On this acyl carrier protein, a binder has to cover a largely helical patch of exposed leucine, valine and methionine without stranding the polar groups around it. Burying carbon is favorable, but each amide, carboxylate or backbone group taken out of water needs a new partner. The binder here is an antibody Fv.

Target sequence: MTNLEKYNRAFTTILGVAEEDLPGLKYRGIQKWDSIAHMDLMNEMEELFLVHLSTLDVLNFSSYEKGMDILEAYGCPIREKA

Starting heavy and light chains: VH: QVQLQESGPGLVKPSETLSLTCTVSGFSLSDDFFHWVRQAPGKGLEWLGVINSLGLPFYNTPFTSRLTISVDTSKNQFSLKLSSVTAADTAVYYCARIRGPLESHWGQGTLVTVSS VL: EIVLTQSPDFQSVTPKEKVTITCRASQSVNKNLHWYQQKPDQSPKLLIKHGTTLDSGIPSRFSGSGSGTDFTLTINSLEAEDAATYYCQQVILYQITFGQGTKLEIK

Residues are numbered sequentially along each chain. All structures and outcomes here are computed predictions, and none is measured.

At the start, heavy Phe33, Val50, Leu56 and Phe58 gather around target Leu59, whose backbone forms a hydrogen bond with heavy Asn52. Heavy Leu54 and Leu56 lie against target Tyr27, and heavy Asp31 pairs with target Lys66. The backbone of CDR-L3 hydrogen-bonds to target Thr55, while light Tyr94 reaches target Asn43 and Glu46.

## Trial 1: The two CDR3 loops

Per the model, heavy L102V with light I96T probably impairs recognition of the target severely. Heavy Leu102 has no consistent contact, whereas light Ile96 rests on target Thr55. Threonine keeps the branching but puts a hydroxyl into that contact. The variant cannot be placed reliably, so a disturbed CDR-H3 is also possible. The start remains the running best.

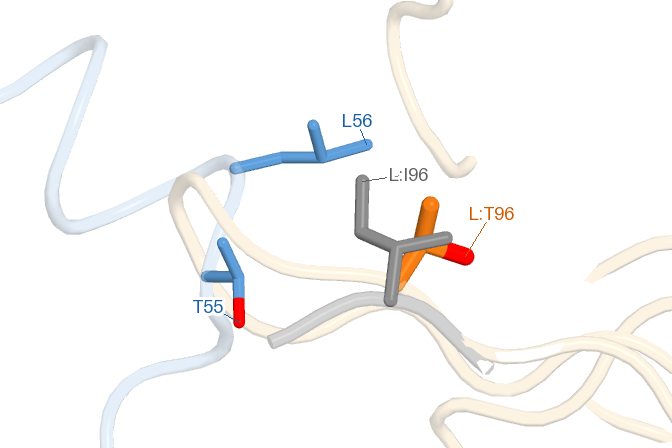
Light I96T is overlaid on the earlier design's pose near target Thr55 and Leu56, with the old side chain gray, the new one orange and target residues blue. Here and below, any dashes link polar atoms that lie close in one sampled model; the text counts only contacts that most of the models share.

## Trial 2: Tryptophan and histidine

Taken as a pair, heavy L54W and light Y94H appear to disfavor predicted binding strongly. Heavy Leu54 touches target Tyr27. Light Tyr94 lays its ring on target Met39 and Val58 and hydrogen-bonds to Asn43 and Glu46. Histidine may fall short of those partners, or tryptophan may crowd Tyr27, but no trustworthy pose settles the matter.

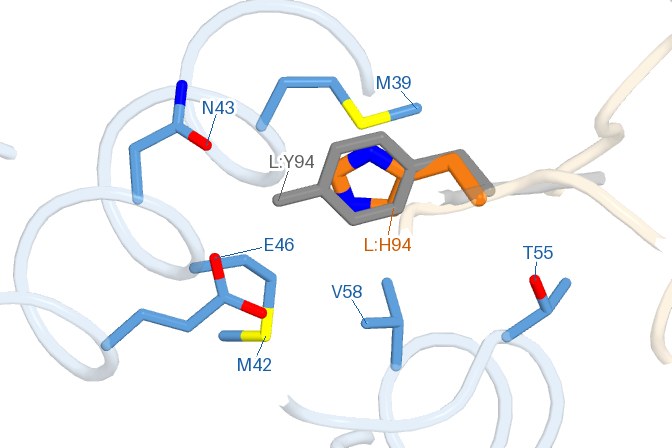
Light Y94H is shown with target Met39, Asn43, Glu46 and Val58.

## Trial 3: Removing two rings

The heavy F33L, light Y94G variant is predicted to be a weaker binder than the running best. Heavy Phe33 covers target Leu56, Leu59 and Asn60, and leucine is at least still hydrophobic. Glycine at light 94 removes the whole side chain and may loosen the loop holding target Thr55. The new contacts are uncertain.

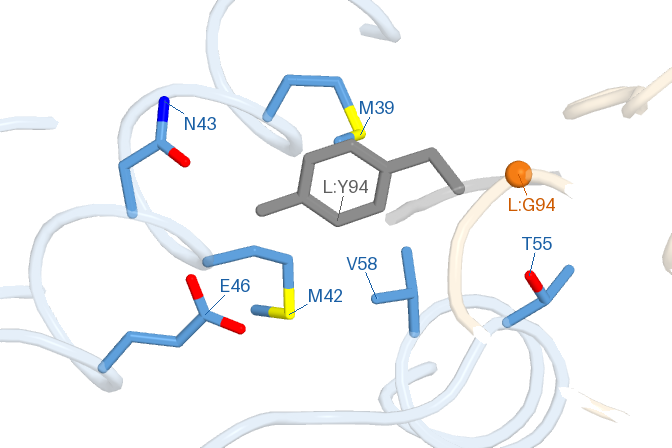
Light Y94G is shown opposite target Met39, Asn43, Glu46 and Thr55.

## Trial 4: Two heavy-chain leucines

The change is heavy F33L/G100L, and the modelled hold on the target is much tighter. Heavy Leu33 keeps the phenylalanine's contacts with target Leu56, Leu59 and Asn60. Heavy Gly100 had no stable contact, but leucine there reaches target Leu56 and Asn60. The added burial is a plausible source of the gain, although neither replacement is tested alone. Both enter the running best.

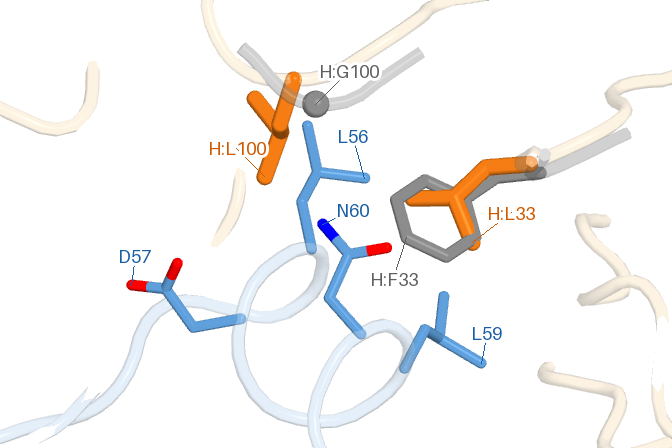
Heavy F33L/G100L is shown with target Leu56, Asp57, Leu59 and Asn60.

## Trial 5: CDR-L1 and CDR-L3

What light N30D/Y94L does, basically, is reduce predicted binding sharply. Light Asn30 has no regular partner, while light Tyr94 now contacts target Met39 and Val58 and hydrogen-bonds to Asn43. A leucine side chain cannot make that bond, which suggests that hydrophobicity alone is insufficient here. Without a dependable pose, the added negative charge remains a suspect too.

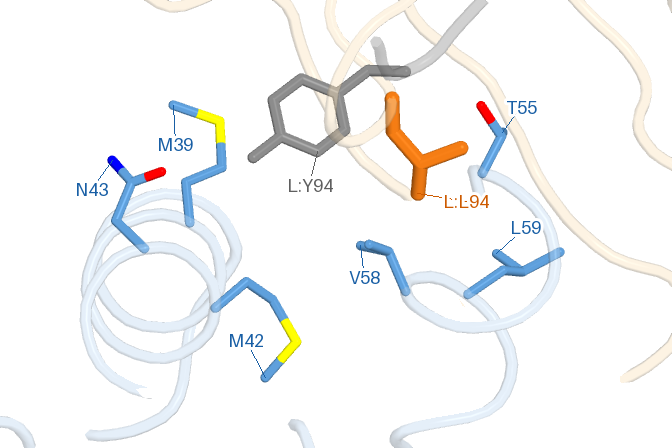
Light Y94L is shown near target Met39, Asn43, Thr55 and Val58.

## Trial 6: Heavy 33 and 54

Per the model, binding after heavy L33K/L54H moves steeply downward from the running best. Heavy Leu33 sits on target Leu56, Leu59 and Asn60, and heavy Leu54 on target Tyr27. The variant's placement is unresolved, but lysine would bring a charge among the target's leucines with no obvious partner. Histidine may add a cost of its own.

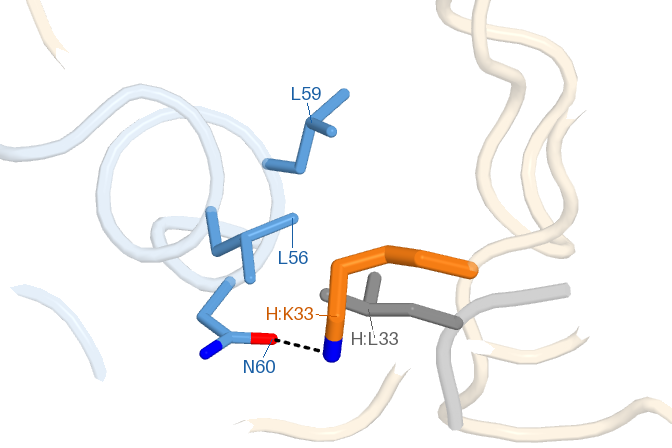
Heavy L33K is shown beside target Leu56, Leu59 and Asn60.

## Trial 7: Heavy 58 and light 91

In the prediction, heavy F58S with light V91Y probably impairs recognition badly. Heavy Phe58 spans target Met39, Thr55, Val58 and Leu59, far more surface than serine could cover. Light Val91 bonds backbone to backbone with target Thr55, a geometry that a bulky tyrosine could disturb. Both explanations rest on the old contacts, since the new complex is poorly defined.

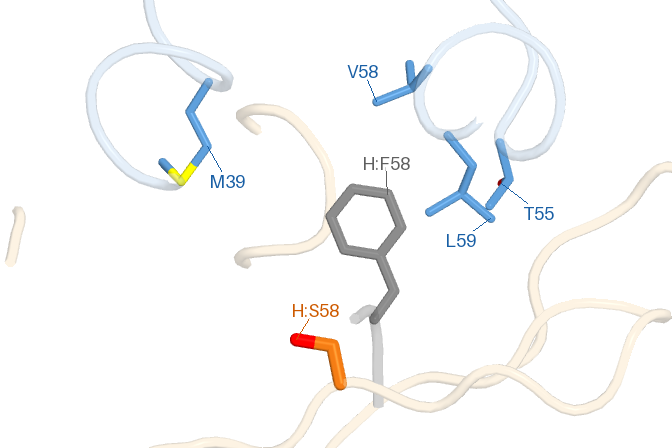
Heavy F58S is shown with target Met39, Thr55, Val58 and Leu59.

## Trial 8: Neighbors in CDR-L3

Taken together, the replacements light L93M/Y94R appear to favor binding in the model. Light Arg94 gives up the tyrosine's packing against target Met39, keeps the contacts with Asn43, Thr55 and Val58, and adds a salt bridge to Glu46. A long aliphatic stem ending in a cationic hydrogen-bond donor may supply what histidine, glycine and leucine could not.

Light Met93 only grazes target Leu53 and Thr55, much as leucine grazed Thr55, and light Ile96 regains its contact with target Thr55. Arginine's share is not isolated, and both replacements carry forward.

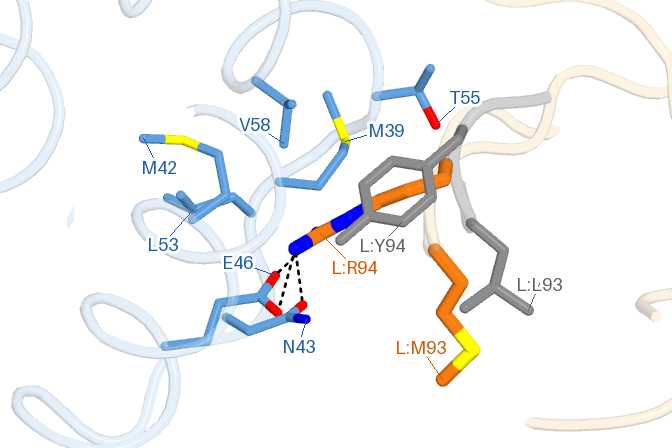
Light L93M/Y94R is shown with target Met39, Asn43, Glu46, Leu53 and Thr55.

## Trial 9: The CDR-H2 leucines

The heavy L54V/L56Q variant is expected to be a far weaker binder than the running best. Both leucines lean on target Tyr27, and heavy Leu56 also meets target Ser35, His38, Met39 and Leu59. Shortening one and making the other polar plausibly breaks up this hydrophobic cover, though the model offers no firm arrangement to inspect.

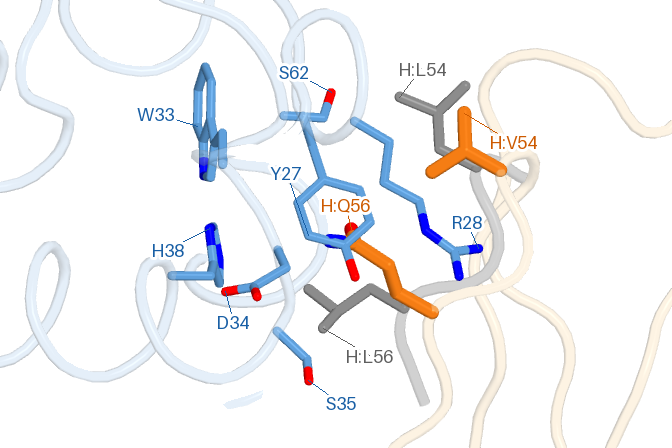
Heavy L54V/L56Q is overlaid on the earlier design's pose near target Tyr27, Ser35 and His38.

## Trial 10: Heavy 55 and 98

With the change to heavy G55E/I98T, the computed hold on the target is tighter. Before and after, heavy 55 merely brushes target Tyr27, and heavy 98 brushes target Leu56. Elsewhere, light Asn32 comes to rest on target Ser54. A small adjustment of the loops is conceivable, but the direct contacts do not explain the gain. This variant becomes the running best.

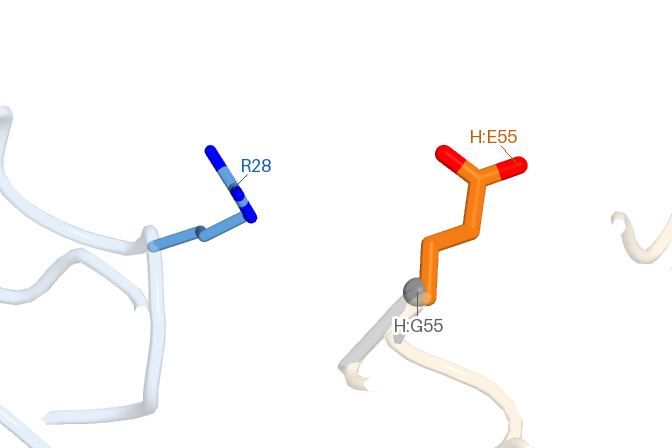
Heavy G55E is shown near target Arg28.

## Trial 11: Heavy 54 and light 32

What heavy L54I with light N32S does is greatly reduce predicted binding. Isoleucine still meets target Tyr27, while the shorter serine nearly loses the asparagine's contact with target Ser54. That loss may matter, as may branching next to the CDR-H2 backbone, but the penalty is larger than these modest differences would suggest.

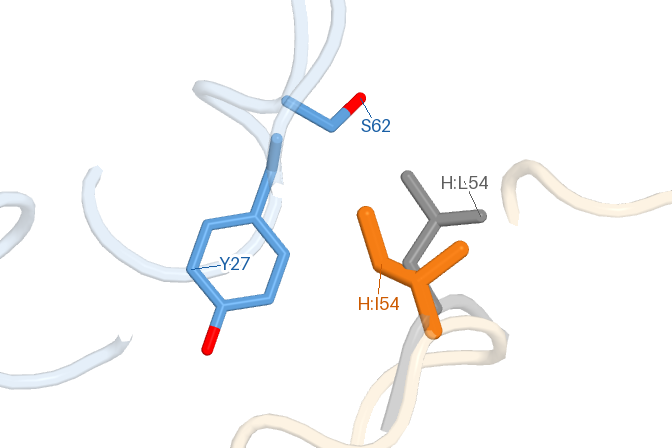
Heavy L54I is shown with target Tyr27 and Ser62.

## Trial 12: Two asparagines

Per the model, binding after heavy N52V with light N32H falls far below the running best. Heavy Val52 cannot make the asparagine's hydrogen bond to the backbone of target Leu59 and scarcely reaches that residue. Light His32 keeps target Ser54, adds Tyr74 and bonds to the backbone of His52, which light Asn30 now touches too. One reading is that new contacts at the rim cannot repay a stranded backbone group near the center.

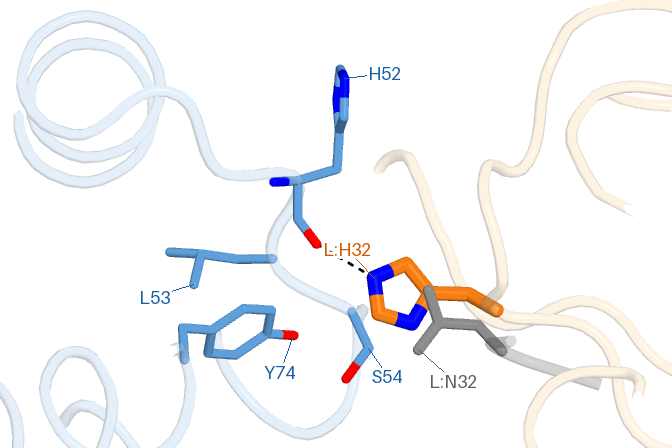
Light N32H is shown with target His52, Leu53, Ser54 and Tyr74.

## Trial 13: Heavy 58 and light 95

By the model's account, heavy F58T with light Q95F probably impairs recognition. Heavy Thr58 only skims target Met39 and Leu59 and loses the ring's contacts with Thr55 and Val58. Heavy Leu56 also comes off target Met39, although light Arg94 recovers packing against target Val58. Light 95 keeps its backbone bond to target Thr55, so the missing ring at heavy 58 seems the likelier cause, consistent with the serine variant.

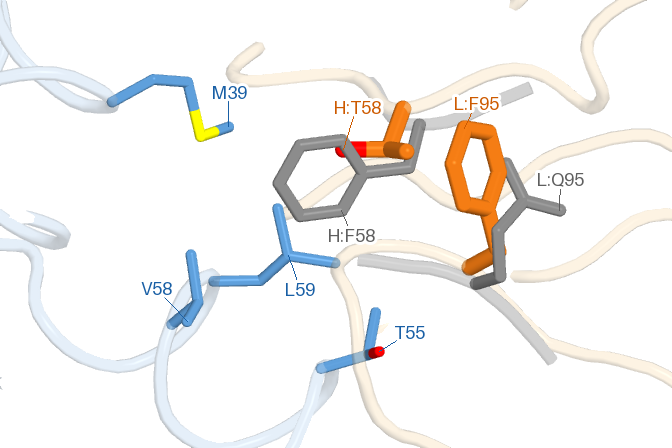
Heavy F58T and light Q95F are shown with target Met39, Thr55, Val58 and Leu59.

## Trial 14: Lysine and tyrosine

Taken as a pair, heavy L54K and light I92Y appear to disfavor modelled binding. Heavy Lys54 stays against target Tyr27. Light Tyr92 keeps the isoleucine's contacts with target His52 and Thr55 and adds a hydrogen bond to His52, while heavy Leu33 regains target Asn60. These contacts do not account for the decline, though the cost of desolvating lysine might.

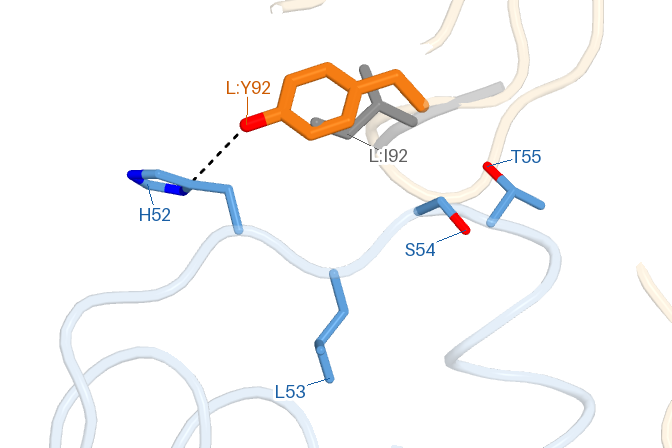
Light I92Y is shown beside target His52, Leu53, Ser54 and Thr55.

## Trial 15: Two small hydroxyls

The heavy L100T, light I92S variant is about level with the running best in predicted binding. Heavy 100 trades its packing, by now against target Leu56 and Asp57, for a hydrogen bond to Asn60. Light Ser92 loses target His52 but retains the backbone bond to Thr55. Heavy Leu33 picks up target Asn60, and light Val91 picks up target Leu56. Gains and losses seem to cancel, and the running best stays.

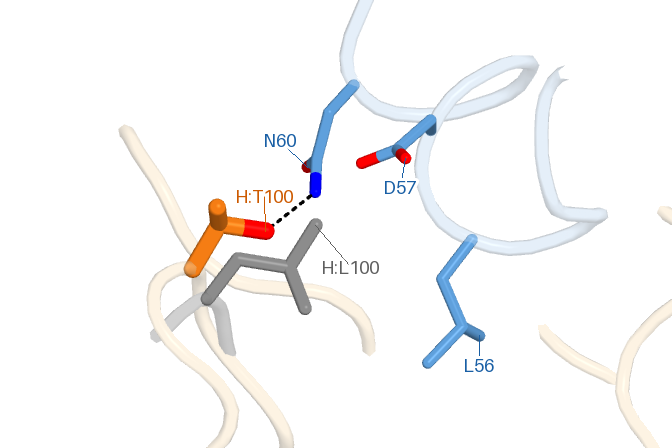
Heavy L100T is shown with target Leu56, Asp57 and Asn60.

## What the target asks of a binder

The best design overall comes from trial 10 and carries heavy F33L/G55E/I98T/G100L with light L93M/Y94R. Its interface is confidently modelled, and it is predicted to bind far better than the start.

Final sequences: VH: QVQLQESGPGLVKPSETLSLTCTVSGFSLSDDLFHWVRQAPGKGLEWLGVINSLELPFYNTPFTSRLTISVDTSKNQFSLKLSSVTAADTAVYYCARTRLPLESHWGQGTLVTVSS VL: EIVLTQSPDFQSVTPKEKVTITCRASQSVNKNLHWYQQKPDQSPKLLIKHGTTLDSGIPSRFSGSGSGTDFTLTINSLEAEDAATYYCQQVIMRQITFGQGTKLEIK

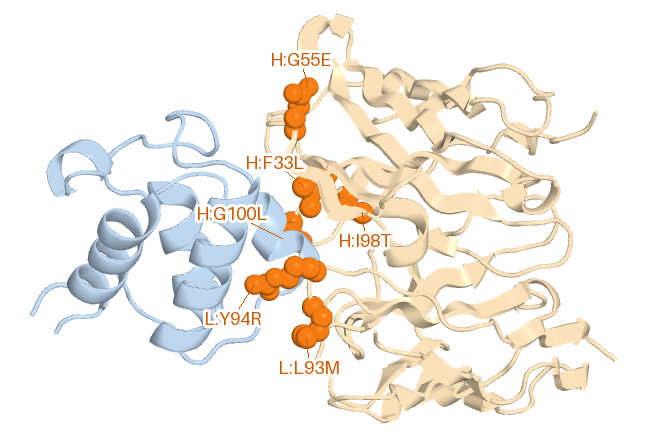
The final complex is shown with the target pale blue, the binder pale orange and side chains that differ from the start as orange spheres.

Because the replacements come in pairs, preferences at single positions are inferences. The predictions favor a hydrophobic cover over target Tyr27, Met39, Leu56 and Leu59, built from valine at heavy 50, leucines at heavy 33, 54 and 56, and an aromatic ring at heavy 58. Heavy 100 seems to want a side chain that reaches the target, whether leucine for packing or threonine for a hydrogen bond.

For the polar groups, the favored design keeps heavy Asn52 on the backbone of target Leu59, heavy Asp31 by target Lys66, and light Asn32 against target Ser54. The CDR-L3 backbone holds target Thr55 with light Ile96 alongside, and a long cationic side chain at light 94 serves target Asn43 and Glu46.

The predictions argue against charged or small polar residues in place of the hydrophobes at heavy 33 and 58, glutamine at heavy 56, and short or purely nonpolar residues at light 94. They also favor leaving heavy Leu54 alone, since every variant that changes it fares worse, and preserving the central hydrogen bond from heavy Asn52 even when extra contacts are available at the rim.